Side-chain swaps at a nanobody interface with SigI

The target is SigI, an RNA polymerase sigma factor from Mycobacteriaceae, and the sequence used may represent a single domain. Its site is a largely nonpolar surface of β-strands, rich in alanine, valine and leucine, with neighbouring loops and a few charged residues.

Target sequence: MAGAAPAAVGVDAAEHRQVTDAFITACANGDLAALASVLDPSVWGVGTVLTDPALRQVNHGRHDVATNLLRYLGPGATVVSAAEPVLLAYDRRRLFAVVVLTIRDGLVLKIEATADPSARTQ

Starting nanobody (VHH) sequence: QVQLVESGGGLVQAGGSLRLSCAASGSISSIIIMGWYRQAPGKERELVAAILTRSGSTYYADSVKGRFTISRDNAKNTVYLQMNSLKPEDTAVYYCAAIDLEYVYQYWGQGTQVTVSS

Structure prediction before any mutation:
């Protein structure tokens, strides 16, 4: 198979995977406290919502970021890891959001997302 | 299956520019993300830039914002990474990547070396 990714696992790689898994699990459970616990106190998020016209949203701080994340990625969505740090969110089998995490020192520092609400039943 | 063919790597002095290209061929209709990752010796692979094929939305690592630009030529199914103001810390193997709609399939190029000398 051509193009296989390097298989090396370092301390930072394992840490990023653990944080990413915790992020995904908290979203699946709708667990605001768990989600906030993996976010840096200075966390911020920027999302582009593909309405007509598209809207850009910015959130700061653990609570506001976690609350907004659960509105889009909470129960009812299936969030999976693709090629780290890229996450994909599906409603049933329709992709509705792409999320890129920036992780530093075991915590999520930044979330960048593009979401298409027309792929969901809202 | 999807094949990714990279080009454009090489040796450049600090402050210089390079343009990487990645042409996708094969069953490409289901590709939803294309992008570039890099890996320096002793470091983990990191996302450098990505572009969503449907919306054109882009993502950049903080370390390259303002210096690197990802773009896509839909007619040729090719993504480009324009790298300006290169620094020695940009030295790495750069890999093109593509992500399939079904999230099960990730495709990678063979990698191209970029070396920035001071």
């Amino acid at each position: 198979m051509a193009g296989a990714a390097p298989a090396a696992v370092g301390v930072d790689a394992a840490e990023h995977r653990q944080v990413t898994d915790a992020f995904i699990t908290a979203c699946a459970n709708g667990d605001l406290a768990a989600l906030a616990s993996v976010l840096d106190p200075s966390v911020w998020g920027v999302g582009t919502v593909l309405t007509d016209p598209a809207l850009r949203q910015v959130n700061h701080g653990r609570h506001d970021v976690a609350t907004n994340l659960l509105r889009y990625l909470g129960p009812g969505a299936t969030v999976v890891s693709a090629a780290e740090p890229v996450l994909l969110a599906y409603d049933r089998r329709r992709l509705f959001a792409v999320v890129v995490l920036t992780i530093r020192d075991g915590l999520v520092l930044k979330i960048e997302a593009t979401a298409d609400p027309s792929a969901r039943t809202q | 299956q999807v094949q990714l063919v990279e080009s454009g790597g090489g040796l450049v002095q600090a402050g210089g520019s390079l343009r990487l290209s990645c042409a996708a061929s094969g069953s490409i209709s289901s590709i939803i993300i294309m992008g570039w990752y890099r890996q320096a010796p002793g470091k983990e692979r990191e996302l450098v830039a990505a572009i969503l094929t449907r919306s054109g939305s882009t993502y950049y690592a903080d370390s390259v914002k303002g210096r690197f630009t990802i773009s896509r030529d839909n007619a040729k199914n090719t993504v480009y990474l324009q790298m300006n103001s290169l620094k020695p810390e940009d030295t790495a193997v750069y890999y093109c990547a593509a992500i399939d709609l079904e999230y099960v399939y990730q495709y990678w190029g063979q990698g191209t070396q970029v070396t920035v000398s001071s």

None of these binders has been made or tested, and all structures and binding effects are predictions. Numbering runs sequentially along each chain and follows no antibody scheme. Each round makes one swap in the parent, the best design so far.

Round 1 makes E102Q in the binder's CDR3, where the glutamate has no lasting contact with the target. The variant is a poorer predicted binder and is dropped. It cannot be placed reliably on SigI, and the contacts do not explain the cost of exchanging this acid for an amide.

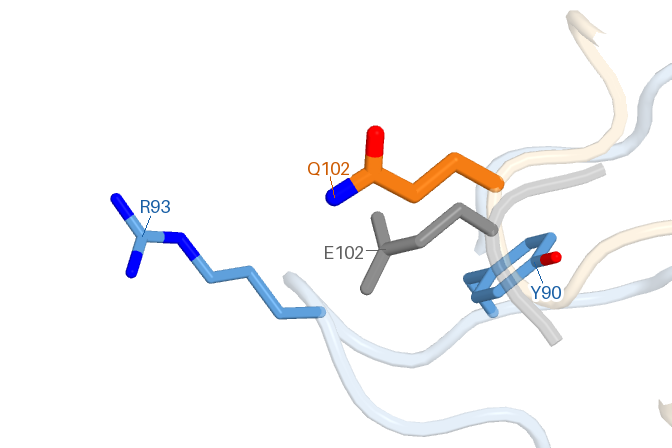
E102Q, with the old side chain in gray, the new one in orange, and target Y90 and R93 in blue. The close-ups each come from a single predicted structure, whose polar contacts are dashed; the description keeps to bonds found in a majority of the models.

Round 2 applies S55T to a CDR2 serine lying against target L50. This gives a poorer predicted binder, so serine stays. Threonine still meets target L50, but binder L52 loses contact with target T114, suggesting that the added methyl group disturbs the loop's fit.

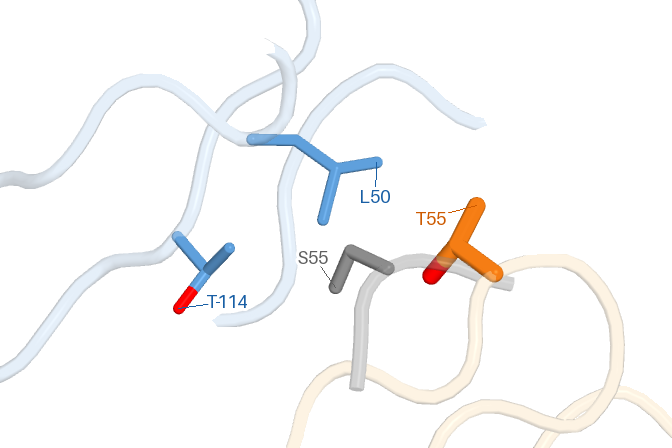
S55T beside target L50 and T114.

In round 3, Y59G removes a CDR2 tyrosine that rests on target V100 and E112 and hydrogen-bonds to the backbone and side chain of target T114. A far poorer predicted binder results and is discarded. Its placement is uncertain, but glycine has no side chain to cover this surface, which probably accounts for the loss.

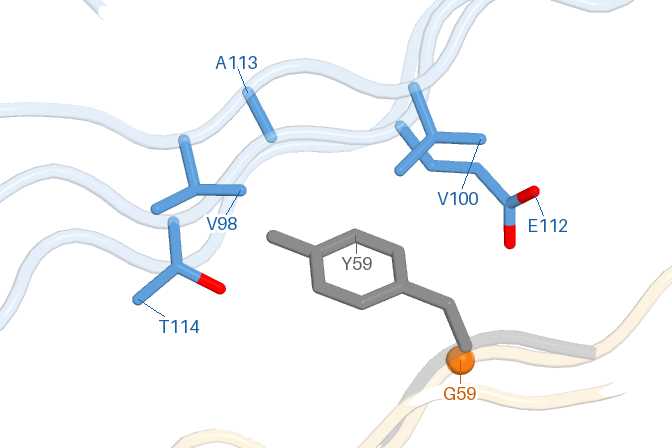
Y59G laid onto the parent's pose, with target V98, V100, E112 and T114.

Round 4 tests D100I at a CDR3 aspartate that only grazes target Y90. The variant is a far poorer predicted binder, and the parent stands. No dependable pose emerges. So slight a contact does not explain the result, though the aspartate may help shape the loop.

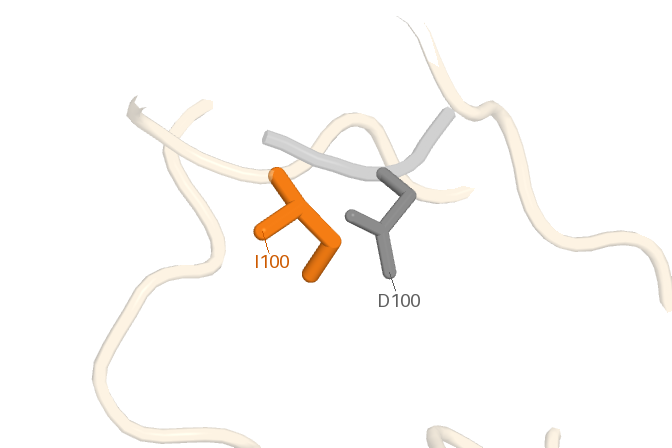
D100I, with no target residue near enough to be drawn.

Round 5 brings L101Q to CDR3, where leucine touches target L95 and its backbone hydrogen-bonds to target Y90. This design is a better predicted binder and becomes the parent. The backbone bond survives, while the L95 contact goes and binder Q106 stops leaning on target A82. Lost contacts do not explain a gain; perhaps a polar side chain suits a partly exposed position.

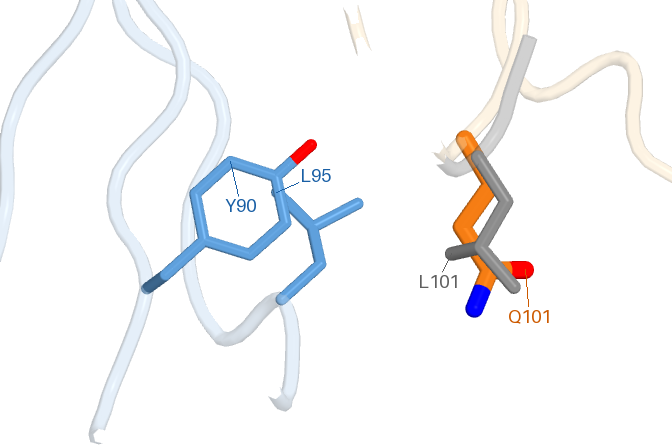
L101Q with target Y90 and L95.

Round 6 adds L52F at a CDR2 leucine seated on target V98 and T114. Leucine is retained, as the variant is a far poorer predicted binder. Phenylalanine reaches the same residues, and binder L47 gains contact with target V100. The contacts show no obvious defect, although the rigid ring may fit less comfortably.

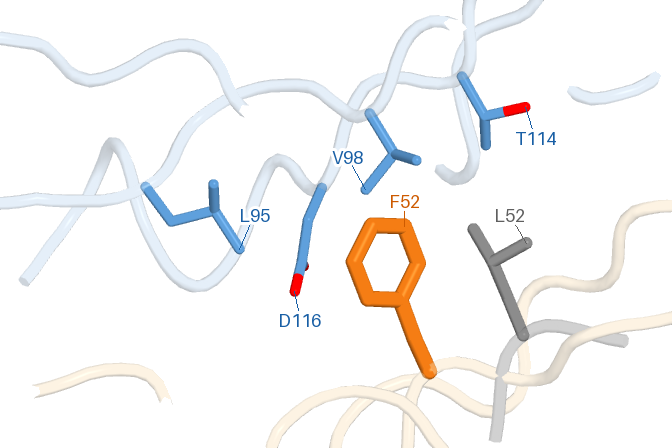
L52F among target L95, V98, T114 and D116.

In round 7, I33Y replaces a CDR1 isoleucine that contacts target V98. The outcome is a far poorer predicted binder, which is set aside. It has no reliable pose, but a plausible reading is that tyrosine is too bulky for this aliphatic patch.

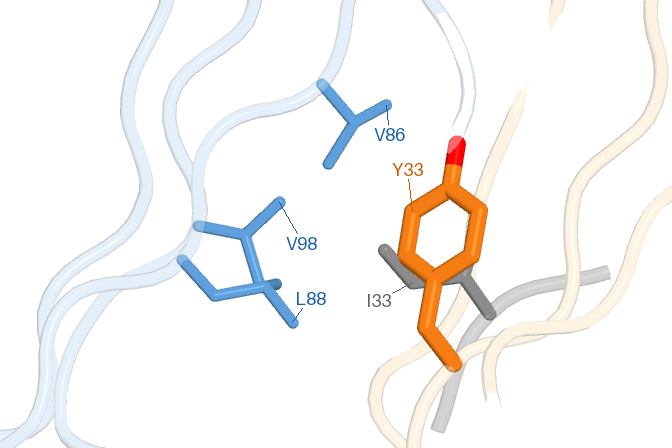
I33Y near target V86, L88 and V98.

Round 8 makes Q106R at a CDR3 glutamine lying against target A83. Arginine yields a far poorer predicted binder and is not kept. Its contacts cannot be assigned with confidence; a long, charged side chain may be hard to accommodate beside the target's alanines.

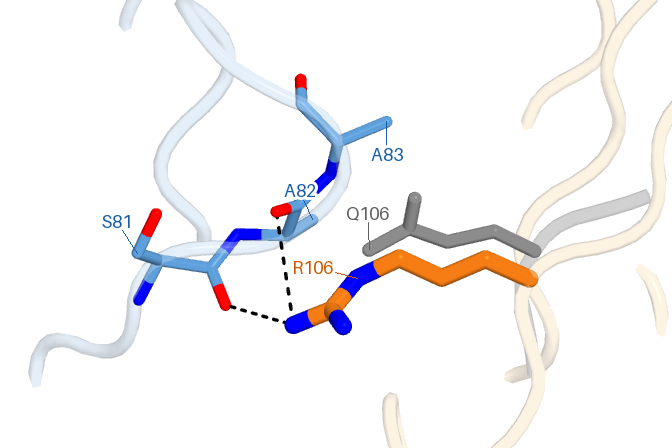
Q106R alongside target S81, A82 and A83.

Round 9 introduces I32M in CDR1, where isoleucine nestles against target L88 and L95. The variant is a far poorer predicted binder, leaving the parent unchanged. No trustworthy placement is found. Since methionine is also nonpolar, the branched shape of isoleucine probably matters.

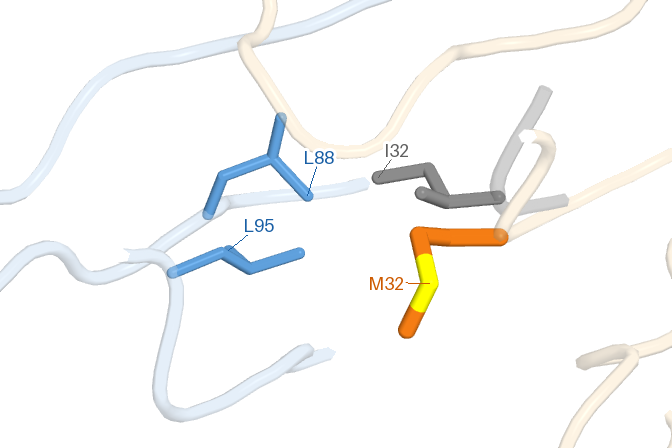
I32M with target L88 and L95.

Round 10 tries Q106M at the binder glutamine next to target A83. It produces a poorer predicted binder, and glutamine stays. Methionine touches both A82 and A83 of the target, so wider nonpolar contact is not enough. The amide may be valuable because it can hydrogen-bond to the target's A82 backbone, as it does in the starting design, though not in this parent.

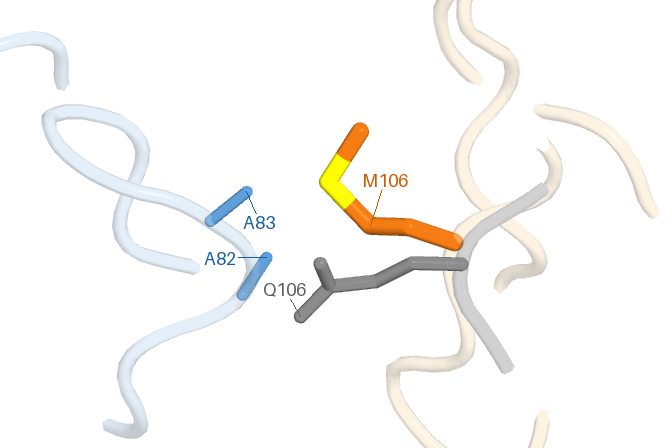
Q106M beside target A82 and A83.

In round 11, Y59N replaces the binder tyrosine that covers target V100 and E112 and hydrogen-bonds to target T114. The design is a far poorer predicted binder and is dropped. Asparagine keeps only the V100 contact. Like glycine, it seems too small to span the patch.

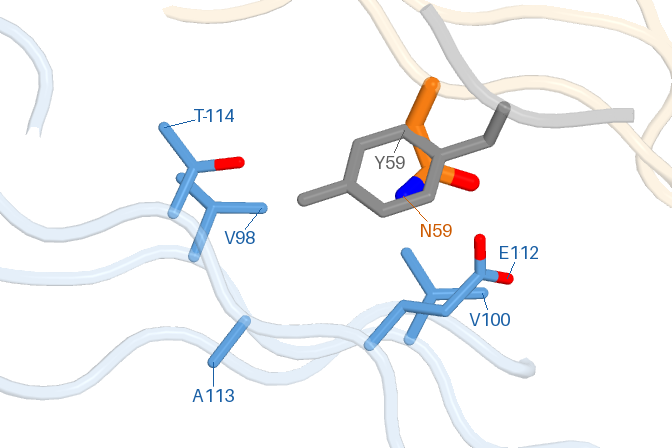
Y59N with target V98, V100, E112 and T114.

Round 12 makes E102R at the CDR3 glutamate, which in this parent brushes target Y90. The result is a better predicted binder, and the new parent carries L101Q+E102R. Arginine is just as marginally in touch with target Y90, so contacts do not explain the gain. Given the result of E102Q on the earlier parent, arginine's charge or length may matter more than removal of the acid.

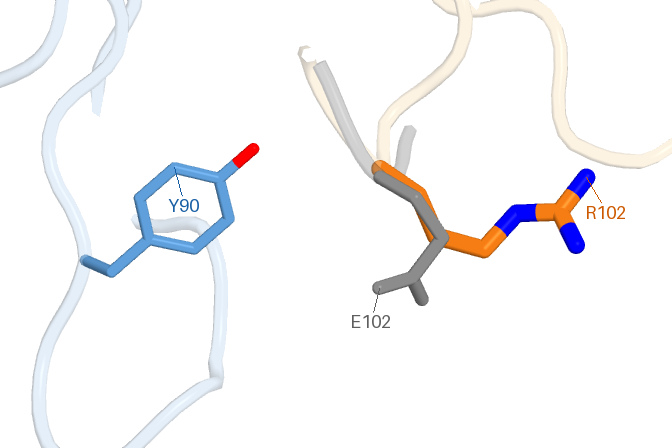
E102R near target Y90.

Round 13 repeats I33Y on this parent, whose isoleucine still meets target V98. Once more the variant is a far poorer predicted binder and is discarded. Its pose is again unresolved, and the repetition suggests a local problem of fit that the CDR3 change does not relieve.

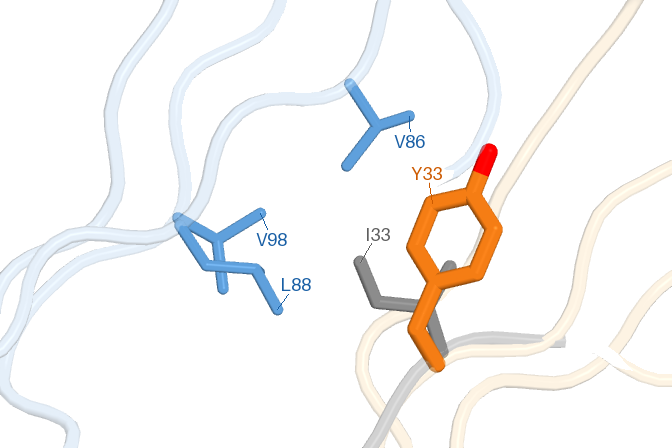
I33Y laid onto the parent's pose, with target V86, L88 and V98.

Round 14 applies I33F to the same isoleucine against target V98. Phenylalanine also gives a far poorer predicted binder and is not kept. The ring meets target V86 instead. Binder Q106 gains a hydrogen bond to the target's A83 backbone, but binder I32 loses target L88, and binder I99 loses target A82 and V86. Aromatic bulk, with or without a hydroxyl, appears to displace neighbouring side chains.

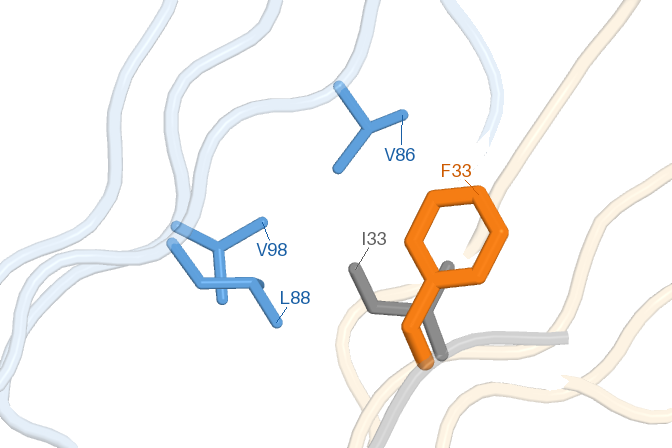
I33F among target V86, L88 and V98.

In round 15, L52S shortens the CDR2 leucine that sits on target V98 and T114. The parent stands, because this is a far poorer predicted binder. The variant cannot be positioned with confidence. Together with L52F, it suggests a need for a nonpolar side chain of intermediate size.

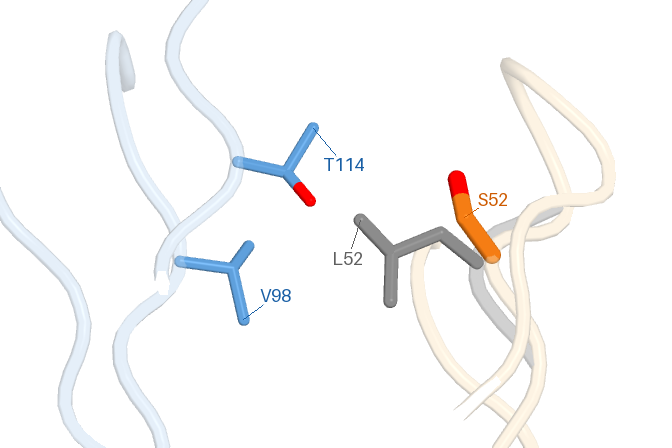
L52S laid onto the parent's pose, with target V98 and T114.

Round 16 makes Y103E in CDR3, where tyrosine lies against target V80 and hydrogen-bonds through its backbone to target Y90. A poorer predicted binder follows and is set aside. Glutamate holds no persistent contact, probably because a carboxylate is ill suited to the valine surface.

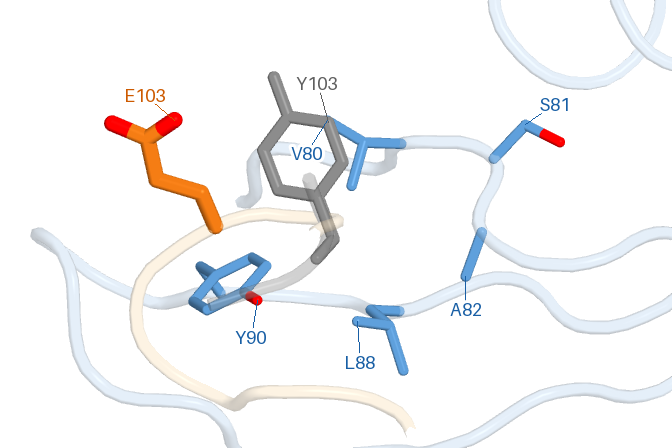
Y103E with target V80, A82, L88 and Y90.

Round 17 tests Y103W at that same tyrosine, with its contacts to target V80 and Y90. Tryptophan makes a far poorer predicted binder, so tyrosine remains. The larger ring touches both residues, but the backbone hydrogen bond is lost, perhaps because the loop shifts to make room.

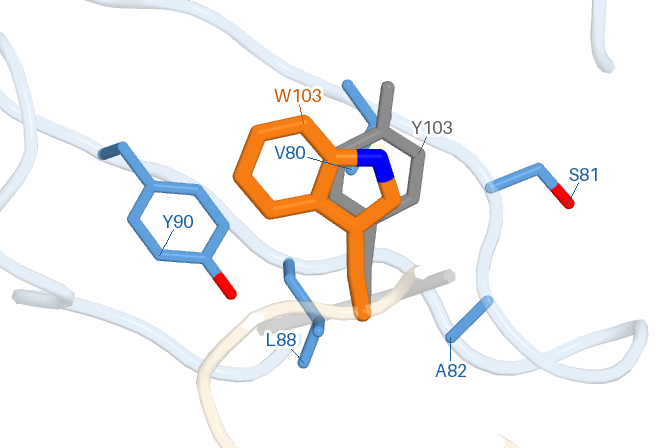
Y103W with target V80, A82, L88 and Y90.

The best design overall is L101Q+E102R. It is a far better predicted binder than the start, and its modelled interface is moderately confident.

Final sequence: QVQLVESGGGLVQAGGSLRLSCAASGSISSIIIMGWYRQAPGKERELVAAILTRSGSTYYADSVKGRFTISRDNAKNTVYLQMNSLKPEDTAVYYCAAIDQRYVYQYWGQGTQVTVSS

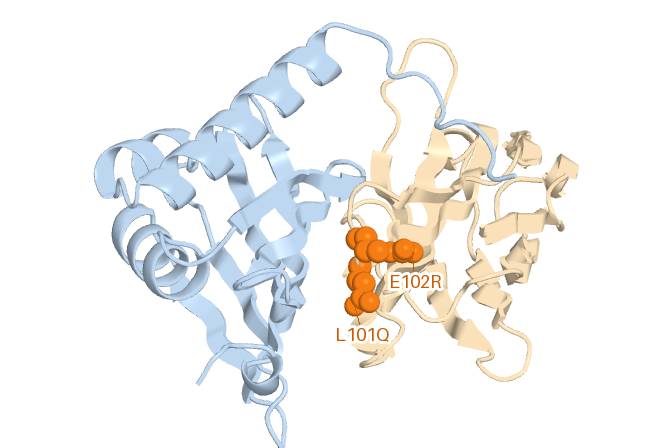
The final complex, with the target in pale blue, the binder in pale orange and the L101Q+E102R side chains as orange spheres.

The predictions favor medium-sized, branched aliphatic side chains against the target's strands: binder I32 on target L88 and L95, I33 on target V98, and L52 on target V98 and T114. They favor tyrosine at binder 59, over target V100 and E112, although its hydrogen bonds to target T114 are absent from the final model. Tyrosine is also preferred at binder 103, against target V80, and the backbones of binder 101 and 103 both bond to target Y90. Elsewhere in the binder, the preferred residues are polar: S55, D100, Q101, R102 and Q106. Binder I99 and framework residues such as Y37, L47, W108 and D62, which forms a salt bridge with target K110, also carry the modelled interface, but no swap probes them.

The predictions disfavor aromatic rings at binder 33 and 52, small residues at 52 and 59, methionine at 32, isoleucine at 100, glutamate or tryptophan at 103, and arginine or methionine at 106. Against this site, they favor preserving the fitted nonpolar core and varying the lightly engaged CDR3 side chains at 101 and 102, where both predicted gains arise.